User: The target is a bacterial CoA-binding domain-containing protein.

Target sequence: MWTAPDDATIAQILRDTKTIAIVGVSANPDRPSHGVYRYLAEHSPYRIFLVNPTISELDGKTVYPSLDALPETPDVVDVFRRPEELAGIAQEAIDIGARTLWFQLDLVDLDAANKATEAGLQVVMDRCTEIEFARLGPH

Starting antibody Fv, numbered sequentially along each chain: VH: DVQLQESGPSLVKPSQTLSLTCSVTGDSISYYSWSWIRKFPGNRLEYMGFVSVFFDPYYNPSLKSRISITRDTSKNQYYLDLNSVTTEDTATYYCANSRGDYWGQGTLVTVSA VL: DIVLTQSPATLSVTPGNSVSLSCRASQSVSTAIHWYQQKSHESPRLLIKYTNTLESGIPSRFSGSGSGTDFTLSINSVETEDFGMYFCQQAYNRSRTFGGGTKLEIK

Backbone model:
Amino acid sequence: MWTAPDDATIAQILRDTKTIAIVGVSANPDRPSHGVYRYLAEHSPYRIFLVNPTISELDGKTVYPSLDALPETPDVVDVFRRPEELAGIAQEAIDIGARTLWFQLDLVDLDAANKATEAGLQVVMDRCTEIEFARLGPH
Amino acid sequence: DVQLQESGPSLVKPSQTLSLTCSVTGDSISYYSWSWIRKFPGNRLEYMGFVSVFFDPYYNPSLKSRISITRDTSKNQYYLDLNSVTTEDTATYYCANSRGDYWGQGTLVTVSA
Amino acid sequence: DIVLTQSPATLSVTPGNSVSLSCRASQSVSTAIHWYQQKSHESPRLLIKYTNTLESGIPSRFSGSGSGTDFTLSINSVETEDFGMYFCQQAYNRSRTFGGGTKLEIK
Repeated sequence: MWTAPDDATIAQILRDTKTIAIVGVSANPDRPSHGVYRYLAEHSPYRIFLVNPTISELDGKTVYPSLDALPETPDVVDVFRRPEELAGIAQEAIDIGARTLWFQLDLVDLDAANKATEAGLQVVMDRCTEIEFARLGPH
Repeated sequence: DVQLQESGPSLVKPSQTLSLTCSVTGDSISYYSWSWIRKFPGNRLEYMGFVSVFFDPYYNPSLKSRISITRDTSKNQYYLDLNSVTTEDTATYYCANSRGDYWGQGTLVTVSA
Repeated sequence: DIVLTQSPATLSVTPGNSVSLSCRASQSVSTAIHWYQQKSHESPRLLIKYTNTLESGIPSRFSGSGSGTDFTLSINSVETEDFGMYFCQQAYNRSRTFGGGTKLEIK
């Protein structure tokens, strides 16, 4: 059963992370997924993978069509997708063996979170990786 | 610290549109979801809906097409419009962030002829 | 839609004693229950998120438990500042329904 992580747990996740896949990244600079990508690229030590089936490149970096197309398993799967897509993405994160499934602000799916938790993933929901990194991340 | 403040009329006539503003200070509304909640006489709370940075607004189905929640990031404000009000819309209206840890003081709006 | 039923409607207690407030959902909400306190003429104050996660600054005498349809807010050794209304809210879906509230009052 999923329980909301406390600040110590979030800090540990952010400290232990080396790779992050941003699912639903947008090329539109007015979209939050673009802003979070830019923030993490500029301020974090993380290697960032970009995932979006509708585009193939952003800032000269490859954008992958799906999680299973990534060249390695990311530590964190950071999700900016519609609520009805969350269950499918959770299953993909489970299948590739990611350590953490992270649903951005306004994204909550308790059934998907329970499933991922039972599969051994840490799950964060309804939080922004940029905000939490600024607050609790390694510097 | 984050602070929220509701503003708008305290008295609205039936059939009119209730329009409220929530002014946010201490943080940007650009990355958060922001809600409106109301408390009826008799202490019943109703979640009215939210405006989201990432997605379309959510509106409580009980309010149907009468409700609109919008935002203006340049002013750091978000708004409630409730159309075609009746006396049953008399309530204290709160703005809050969607996490629920910051709330405005609330503003009593009376709908009366 | 998801209906939350809180009981009792009013709970009278002598300070120093412990109480439990019930919230029952019409269908499973997993662990997605939040608890708020509201005193007269004040805004709601978030106490607990997701059943049992105590918010920053909330005294440890507050705790929560439950899953599925049955949830409990417990206050160990009630203090005079604890009197007021308590509301549960489901966060399982976007409707974010509130319960009808429990009034905690001095015996």

Expert: All structures and outcomes here are computed by a structural model, so they are plausible but untested.

User: Light-chain Thr31 lies against the target's Met1 and hydrogen-bonds to the backbone of its Trp2. What does Thr31Phe do?

Expert: It is predicted to be damaging, and the mutant has no reliable placement on the target. Phenylalanine probably adds awkward bulk while removing a useful hydroxyl.

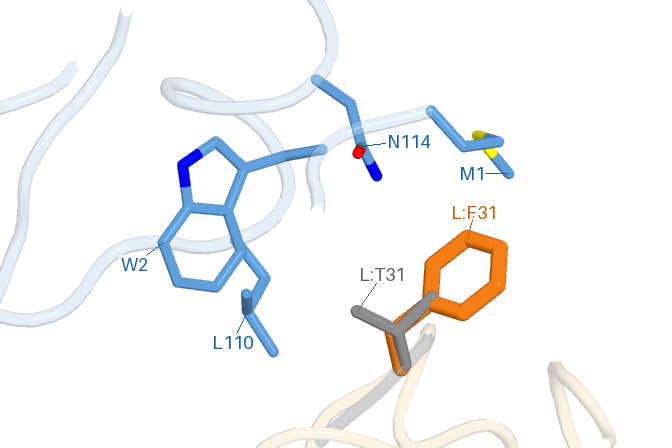
Light-chain Thr31Phe near target Met1, Trp2, Leu110 and Asn114, with the old side chain gray, the new one orange and target residues blue. The close-ups each come from a single predicted structure, whose polar contacts are dashed; some don't hold up in repeat predictions, and the text doesn't count them.

User: Heavy-chain Tyr32 rests on target Leu105 and Ile131. How does Tyr32Arg fare?

Expert: The calculation disfavors it and leaves the binding mode uncertain. A charged side chain is likely a poor partner for these hydrophobic residues.

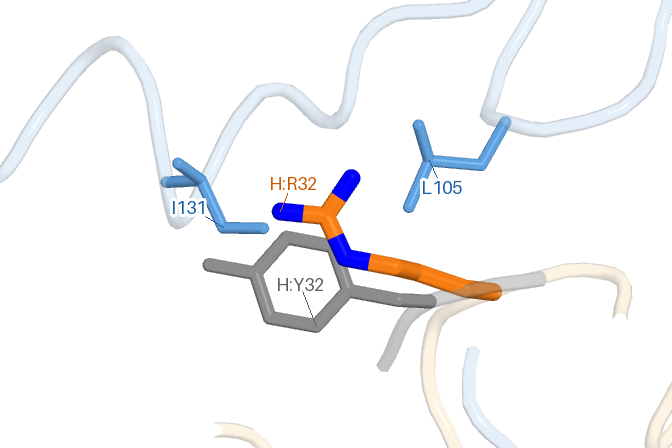
Heavy-chain Tyr32Arg with target Leu105 and Ile131.

User: And light-chain Tyr92Phe? The tyrosine contacts target Leu110 and hydrogen-bonds to Asp111.

Expert: Predicted affinity is lower, with no dependable pose. Only the hydroxyl is removed, which suggests that its polar contact matters.

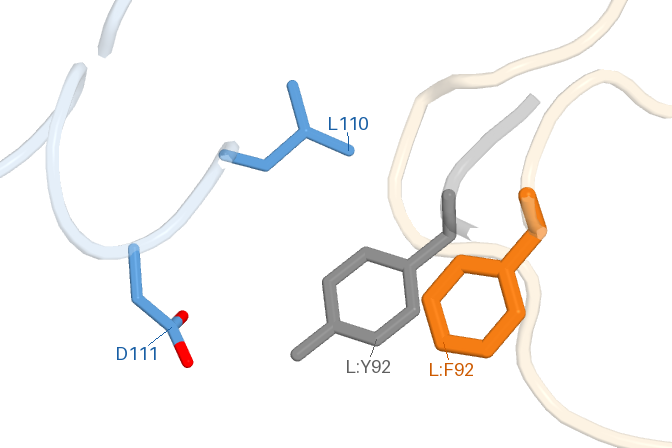
Light-chain Tyr92Phe with target Leu110 and Asp111.

User: Light-chain Tyr50 sits against target Trp2 and Ala4. What about Tyr50Ile?

Expert: This is computed to be unfavorable, and the model cannot place the mutant with confidence. A shorter, branched side chain probably cannot replace the ring's broad surface.

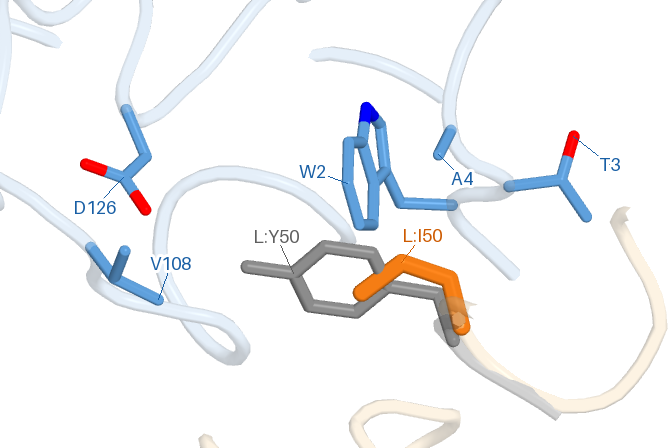
Light-chain Tyr50Ile laid onto the earlier design's pose, with target Trp2, Thr3, Ala4, Val108 and Asp126.

User: Heavy-chain Tyr31 only grazes target Gly35, Leu105 and Glu130, and light-chain Thr53 grazes Ala4. What follows from heavy-chain Tyr31Phe/light-chain Thr53Ser?

Expert: The pair is predicted to be advantageous and becomes the template, the design that further changes build on. Phe31 settles against target Pro32, while Ser53 still only skims Ala4. A nonpolar ring may suit the proline, but neither change can be credited separately.

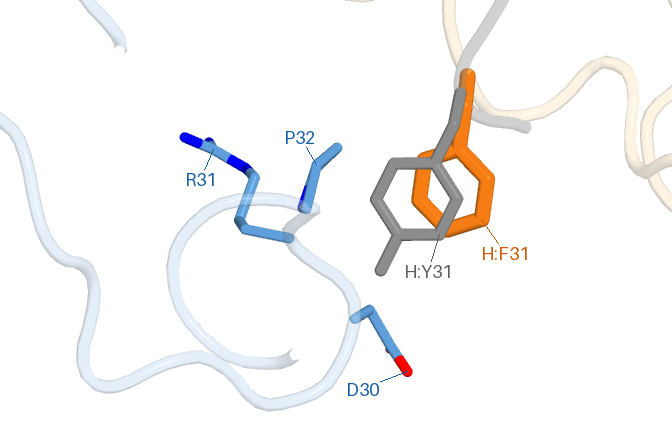
Heavy-chain Tyr31Phe, with the old binder laid onto the new pose, near target Asp30, Arg31 and Pro32.

User: Heavy-chain Ser33 hydrogen-bonds to target Asp106 through both backbone and side chain. What does Ser33Ile do?

Expert: It is predicted to bind much more weakly, and no clear pose emerges. Isoleucine likely crowds the aspartate while offering it no side-chain hydrogen bond.

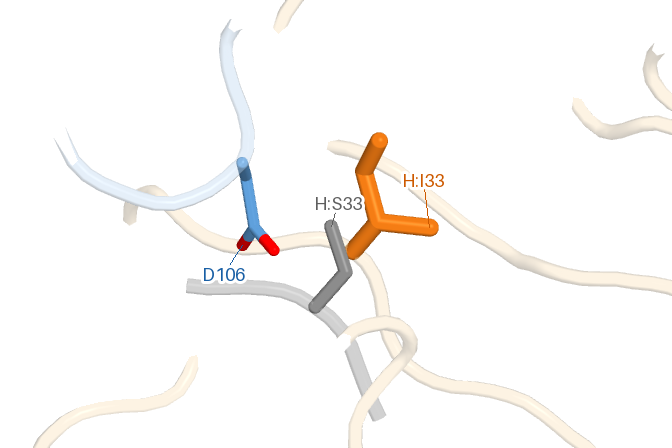
Heavy-chain Ser33Ile with target Asp106.

User: Light-chain Arg94 has no lasting contact with the target. What happens with Arg94Leu?

Expert: The calculation strongly favors it, making this the new template. Leu94 makes no steady contact either. Elsewhere, light-chain Tyr50 gains contact with target Asp126, and light-chain Ser30 loses its hydrogen bond to target Asn114. The effect may be indirect, since the contacts do not explain its size.

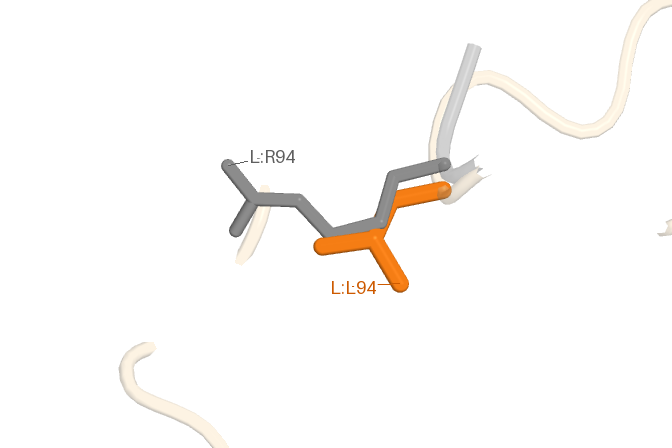
Light-chain Arg94Leu, with no target residue close enough to draw.

User: Light-chain Tyr50 now touches target Trp2, Ala4 and Asp126, hydrogen-bonding to the aspartate. How does Tyr50Ile fare on this template?

Expert: It is predicted to be very damaging, again without a trustworthy pose. Here isoleucine presumably forfeits the hydrogen bond as well as the aromatic packing.

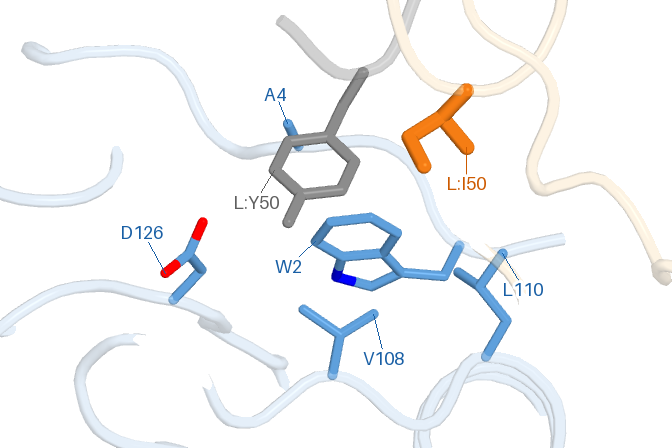
Light-chain Tyr50Ile with target Trp2, Ala4, Val108, Leu110 and Asp126.

User: Heavy-chain Phe31 lies across target Asp30, Arg31 and Pro32. What about Phe31Met?

Expert: Predicted affinity is far lower. Methionine keeps only the Pro32 contact, and heavy-chain Arg99 loses its packing against target Leu105. A flat, rigid ring seems to cover this stretch better than a flexible chain.

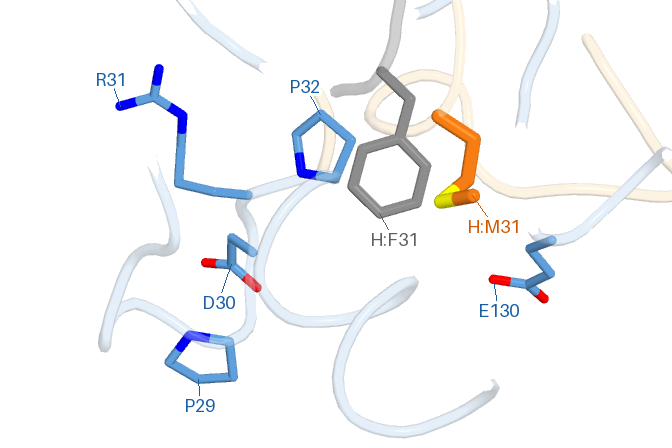
Heavy-chain Phe31Met with target Pro29, Asp30, Arg31, Pro32 and Glu130.

User: Light-chain Ser53 just brushes target Ala4 and Arg127. What does Ser53Asp do?

Expert: It is computed to be highly unfavorable. The aspartate contacts Ala4 and forms a salt bridge with Arg127, but light-chain Tyr50 loses its packing on target Asp126. The new pairing may not repay that loss or the cost of drawing a charge out of water.

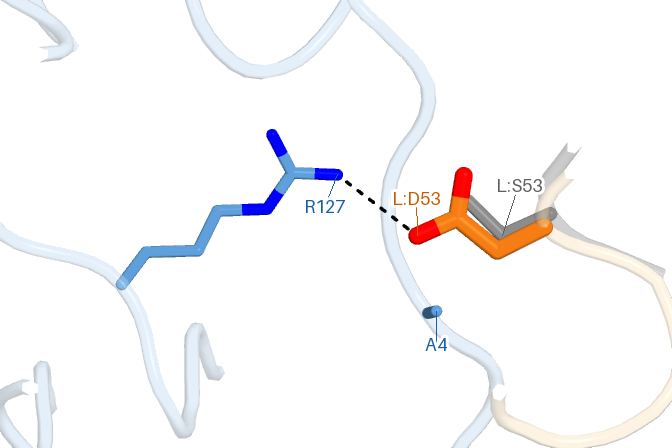
Light-chain Ser53Asp with target Ala4 and Arg127.

User: Light-chain Ser30 touches target Leu110. And with Ser30Gln?

Expert: The mutant is predicted to bind more tightly and takes over as the template. Gln30 keeps the Leu110 contact and hydrogen-bonds to target Asp111 and Asn114, while heavy-chain Tyr32 gains contact with target Pro32. The longer side chain probably reaches more of the helix beginning around Leu110.

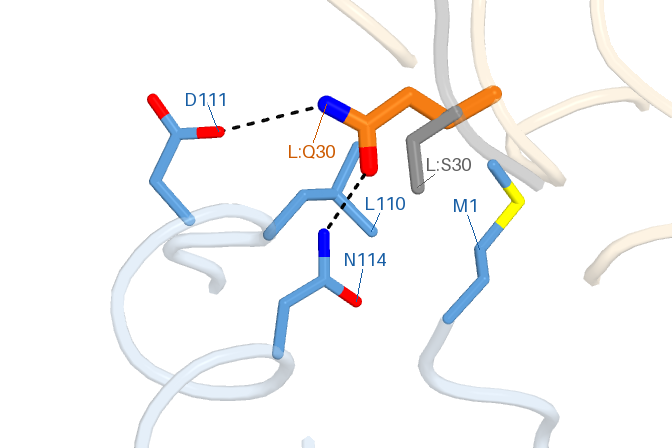
Light-chain Ser30Gln with target Met1, Leu110, Asp111 and Asn114.

User: Heavy-chain Tyr32 rests on target Pro32 and Leu105, and Ser33 beside it hydrogen-bonds to target Asp106. How does Tyr32Met/Ser33Arg do?

Expert: The calculation strongly disfavors it. Met32 contacts Leu105 and Asp106, and Arg33 keeps the backbone hydrogen bond and forms a salt bridge with Asp106. Heavy-chain Arg99 also pairs with target Asp126. However, heavy-chain Phe54 leaves target Phe80 and Leu107, and light-chain Tyr50 trades target Ala4 for Val108. The lost packing may outweigh the new salt bridges, though either change could be responsible.

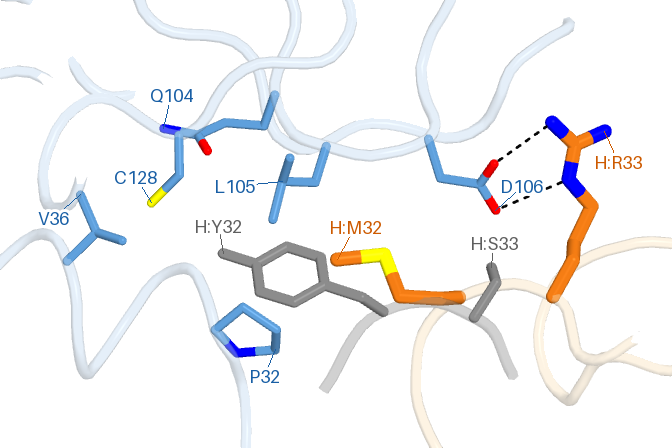
Heavy-chain Tyr32Met/Ser33Arg with target Pro32, Val36, Gln104, Leu105, Asp106 and Cys128.

User: What about light-chain Tyr50Leu, where the tyrosine still contacts target Trp2 and Ala4 and hydrogen-bonds to Asp126?

Expert: Much weaker binding is predicted, and the pose is unresolved. Leucine fails as isoleucine does, suggesting that hydrophobicity alone cannot replace the ring and its hydroxyl.

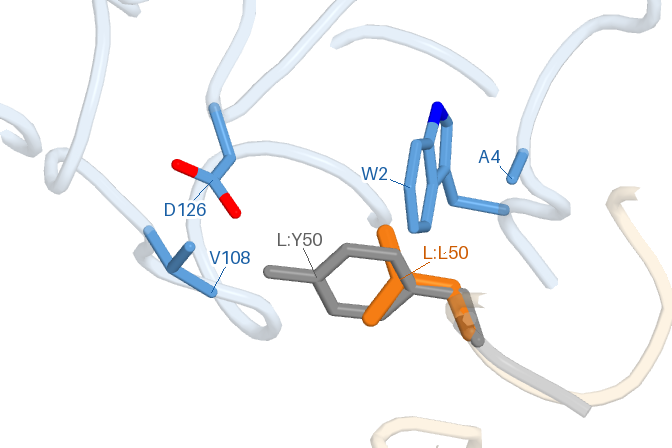
Light-chain Tyr50Leu with target Trp2, Ala4, Val108 and Asp126.

User: Heavy-chain Asp56 has only a glancing contact with target Arg82. What does Asp56Ser do?

Expert: Predicted affinity is lower. Serine has no persistent contact with the target. Some reach or attraction toward Arg82 may be lost, but such a faint contact explains little.

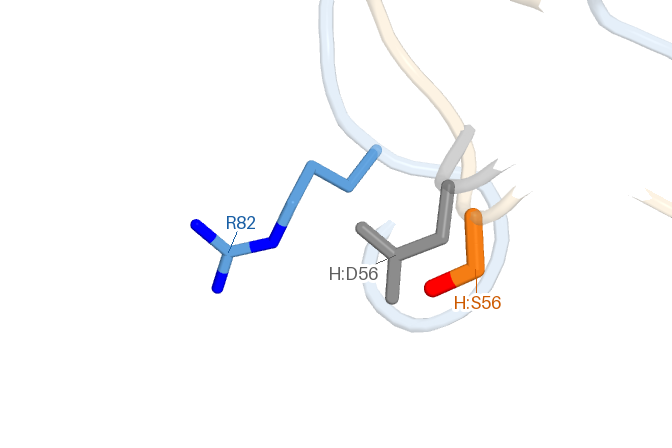
Heavy-chain Asp56Ser with target Arg82.

User: Heavy-chain Arg99 leans on target Leu105. How does Arg99Gln fare?

Expert: It is computed to be favorable and becomes the template. Gln99 stays against Leu105 and hydrogen-bonds to target Asp106 and Asp126, while light-chain Ala32 gains contact with target Leu110. The neutral amide seems to fit between the aspartates, and it removes a positive charge that lies near target Arg127 in the starting design.

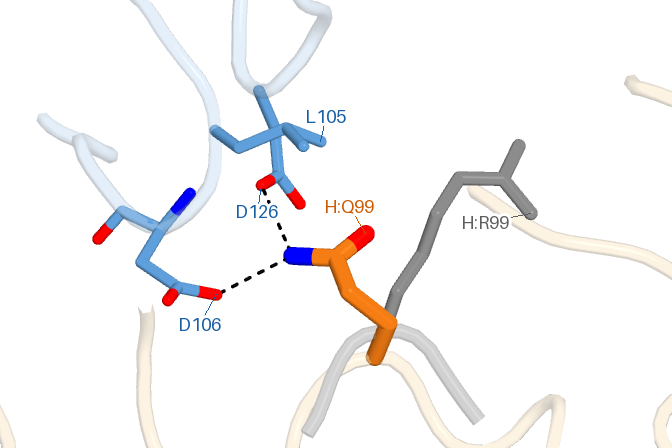
Heavy-chain Arg99Gln with target Leu105, Asp106 and Asp126.

User: Heavy-chain Asp56 grazes target Arg82, while light-chain Gln30 contacts target Met1 and Leu110 and hydrogen-bonds to Asp111 and Asn114. What about heavy-chain Asp56Tyr/light-chain Gln30Met?

Expert: The pair is predicted to be tolerated, with about the same affinity, so the template stays. Tyr56 still only skims Arg82, Met30 touches the same residues as glutamine without the hydrogen bonds, and heavy-chain Phe54 loses target Phe80. Length may matter more than polarity at light-chain position 30, although the changes could be offsetting each other.

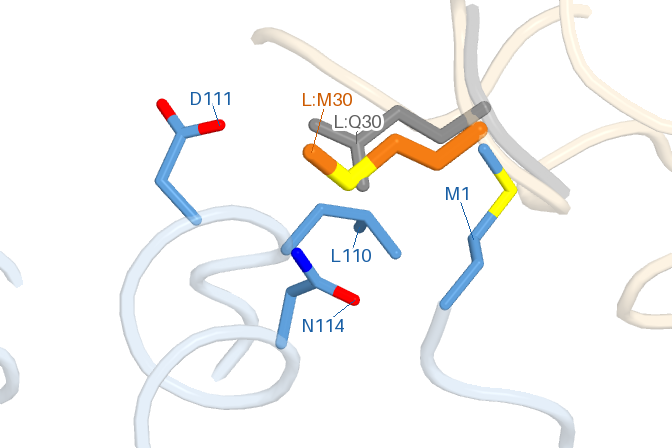
Light-chain Gln30Met with target Met1, Leu110, Asp111 and Asn114.

User: Heavy-chain Gln99 contacts target Leu105 and hydrogen-bonds to Asp106 and Asp126. What does Gln99Ala do?

Expert: The calculation disfavors it. Alanine scarcely reaches Leu105 and Asp106, the hydrogen bonds vanish, and light-chain Ala32 loses target Leu110. Glutamine therefore seems to contribute through its own contacts, beyond simply lacking a charge.

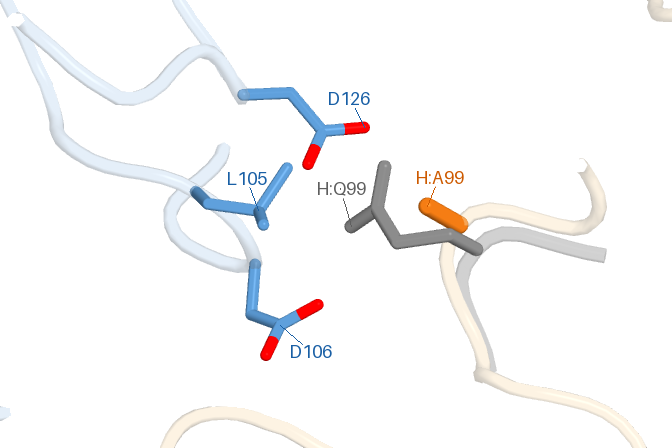
Heavy-chain Gln99Ala with target Leu105, Asp106 and Asp126.

User: Which design comes out best overall?

Expert: It is the template carrying heavy-chain Tyr31Phe/Arg99Gln and light-chain Ser30Gln/Thr53Ser/Arg94Leu. Its interface is confidently modelled, and it is predicted to bind far more tightly than the starting design.

Final sequences: VH: DVQLQESGPSLVKPSQTLSLTCSVTGDSISFYSWSWIRKFPGNRLEYMGFVSVFFDPYYNPSLKSRISITRDTSKNQYYLDLNSVTTEDTATYYCANSQGDYWGQGTLVTVSA VL: DIVLTQSPATLSVTPGNSVSLSCRASQSVQTAIHWYQQKSHESPRLLIKYTNSLESGIPSRFSGSGSGTDFTLSINSVETEDFGMYFCQQAYNLSRTFGGGTKLEIK

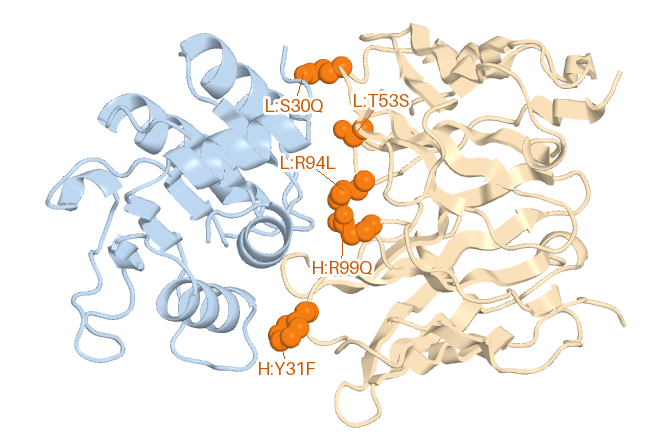
The whole final complex, with the target pale blue, the binder pale orange and side chains that differ from the start as orange spheres.

User: What does this target want from a binder?

Expert: In the heavy chain, the predictions favor aromatic rings, with Phe31 over target Asp30 to Pro32 and Tyr32 on target Leu105. They also favor neutral hydrogen-bonding side chains at the target's aspartates: a small Ser33 at Asp106 and a longer Gln99 reaching Asp106 and Asp126. Heavy-chain Phe54 covers target Phe80 and Leu107, and Phe55 meets target Pro83, though neither phenylalanine is varied here.

In the light chain, they favor Tyr50 against target Trp2, Ala4 and Asp126, Thr31 at the target's N-terminus, and Tyr92 and a long, neutral residue such as Gln30 beside target Leu110. Light-chain Leu94 is strongly preferred to arginine for unclear reasons, and is worth keeping, as is heavy-chain Asp56 over serine.

The predictions argue against swapping the contacting rings for aliphatic or charged side chains, adding bulk at heavy-chain 33 or light-chain 31, and removing the hydroxyl of light-chain Tyr92. They also discourage adding salt bridges at the expense of existing packing.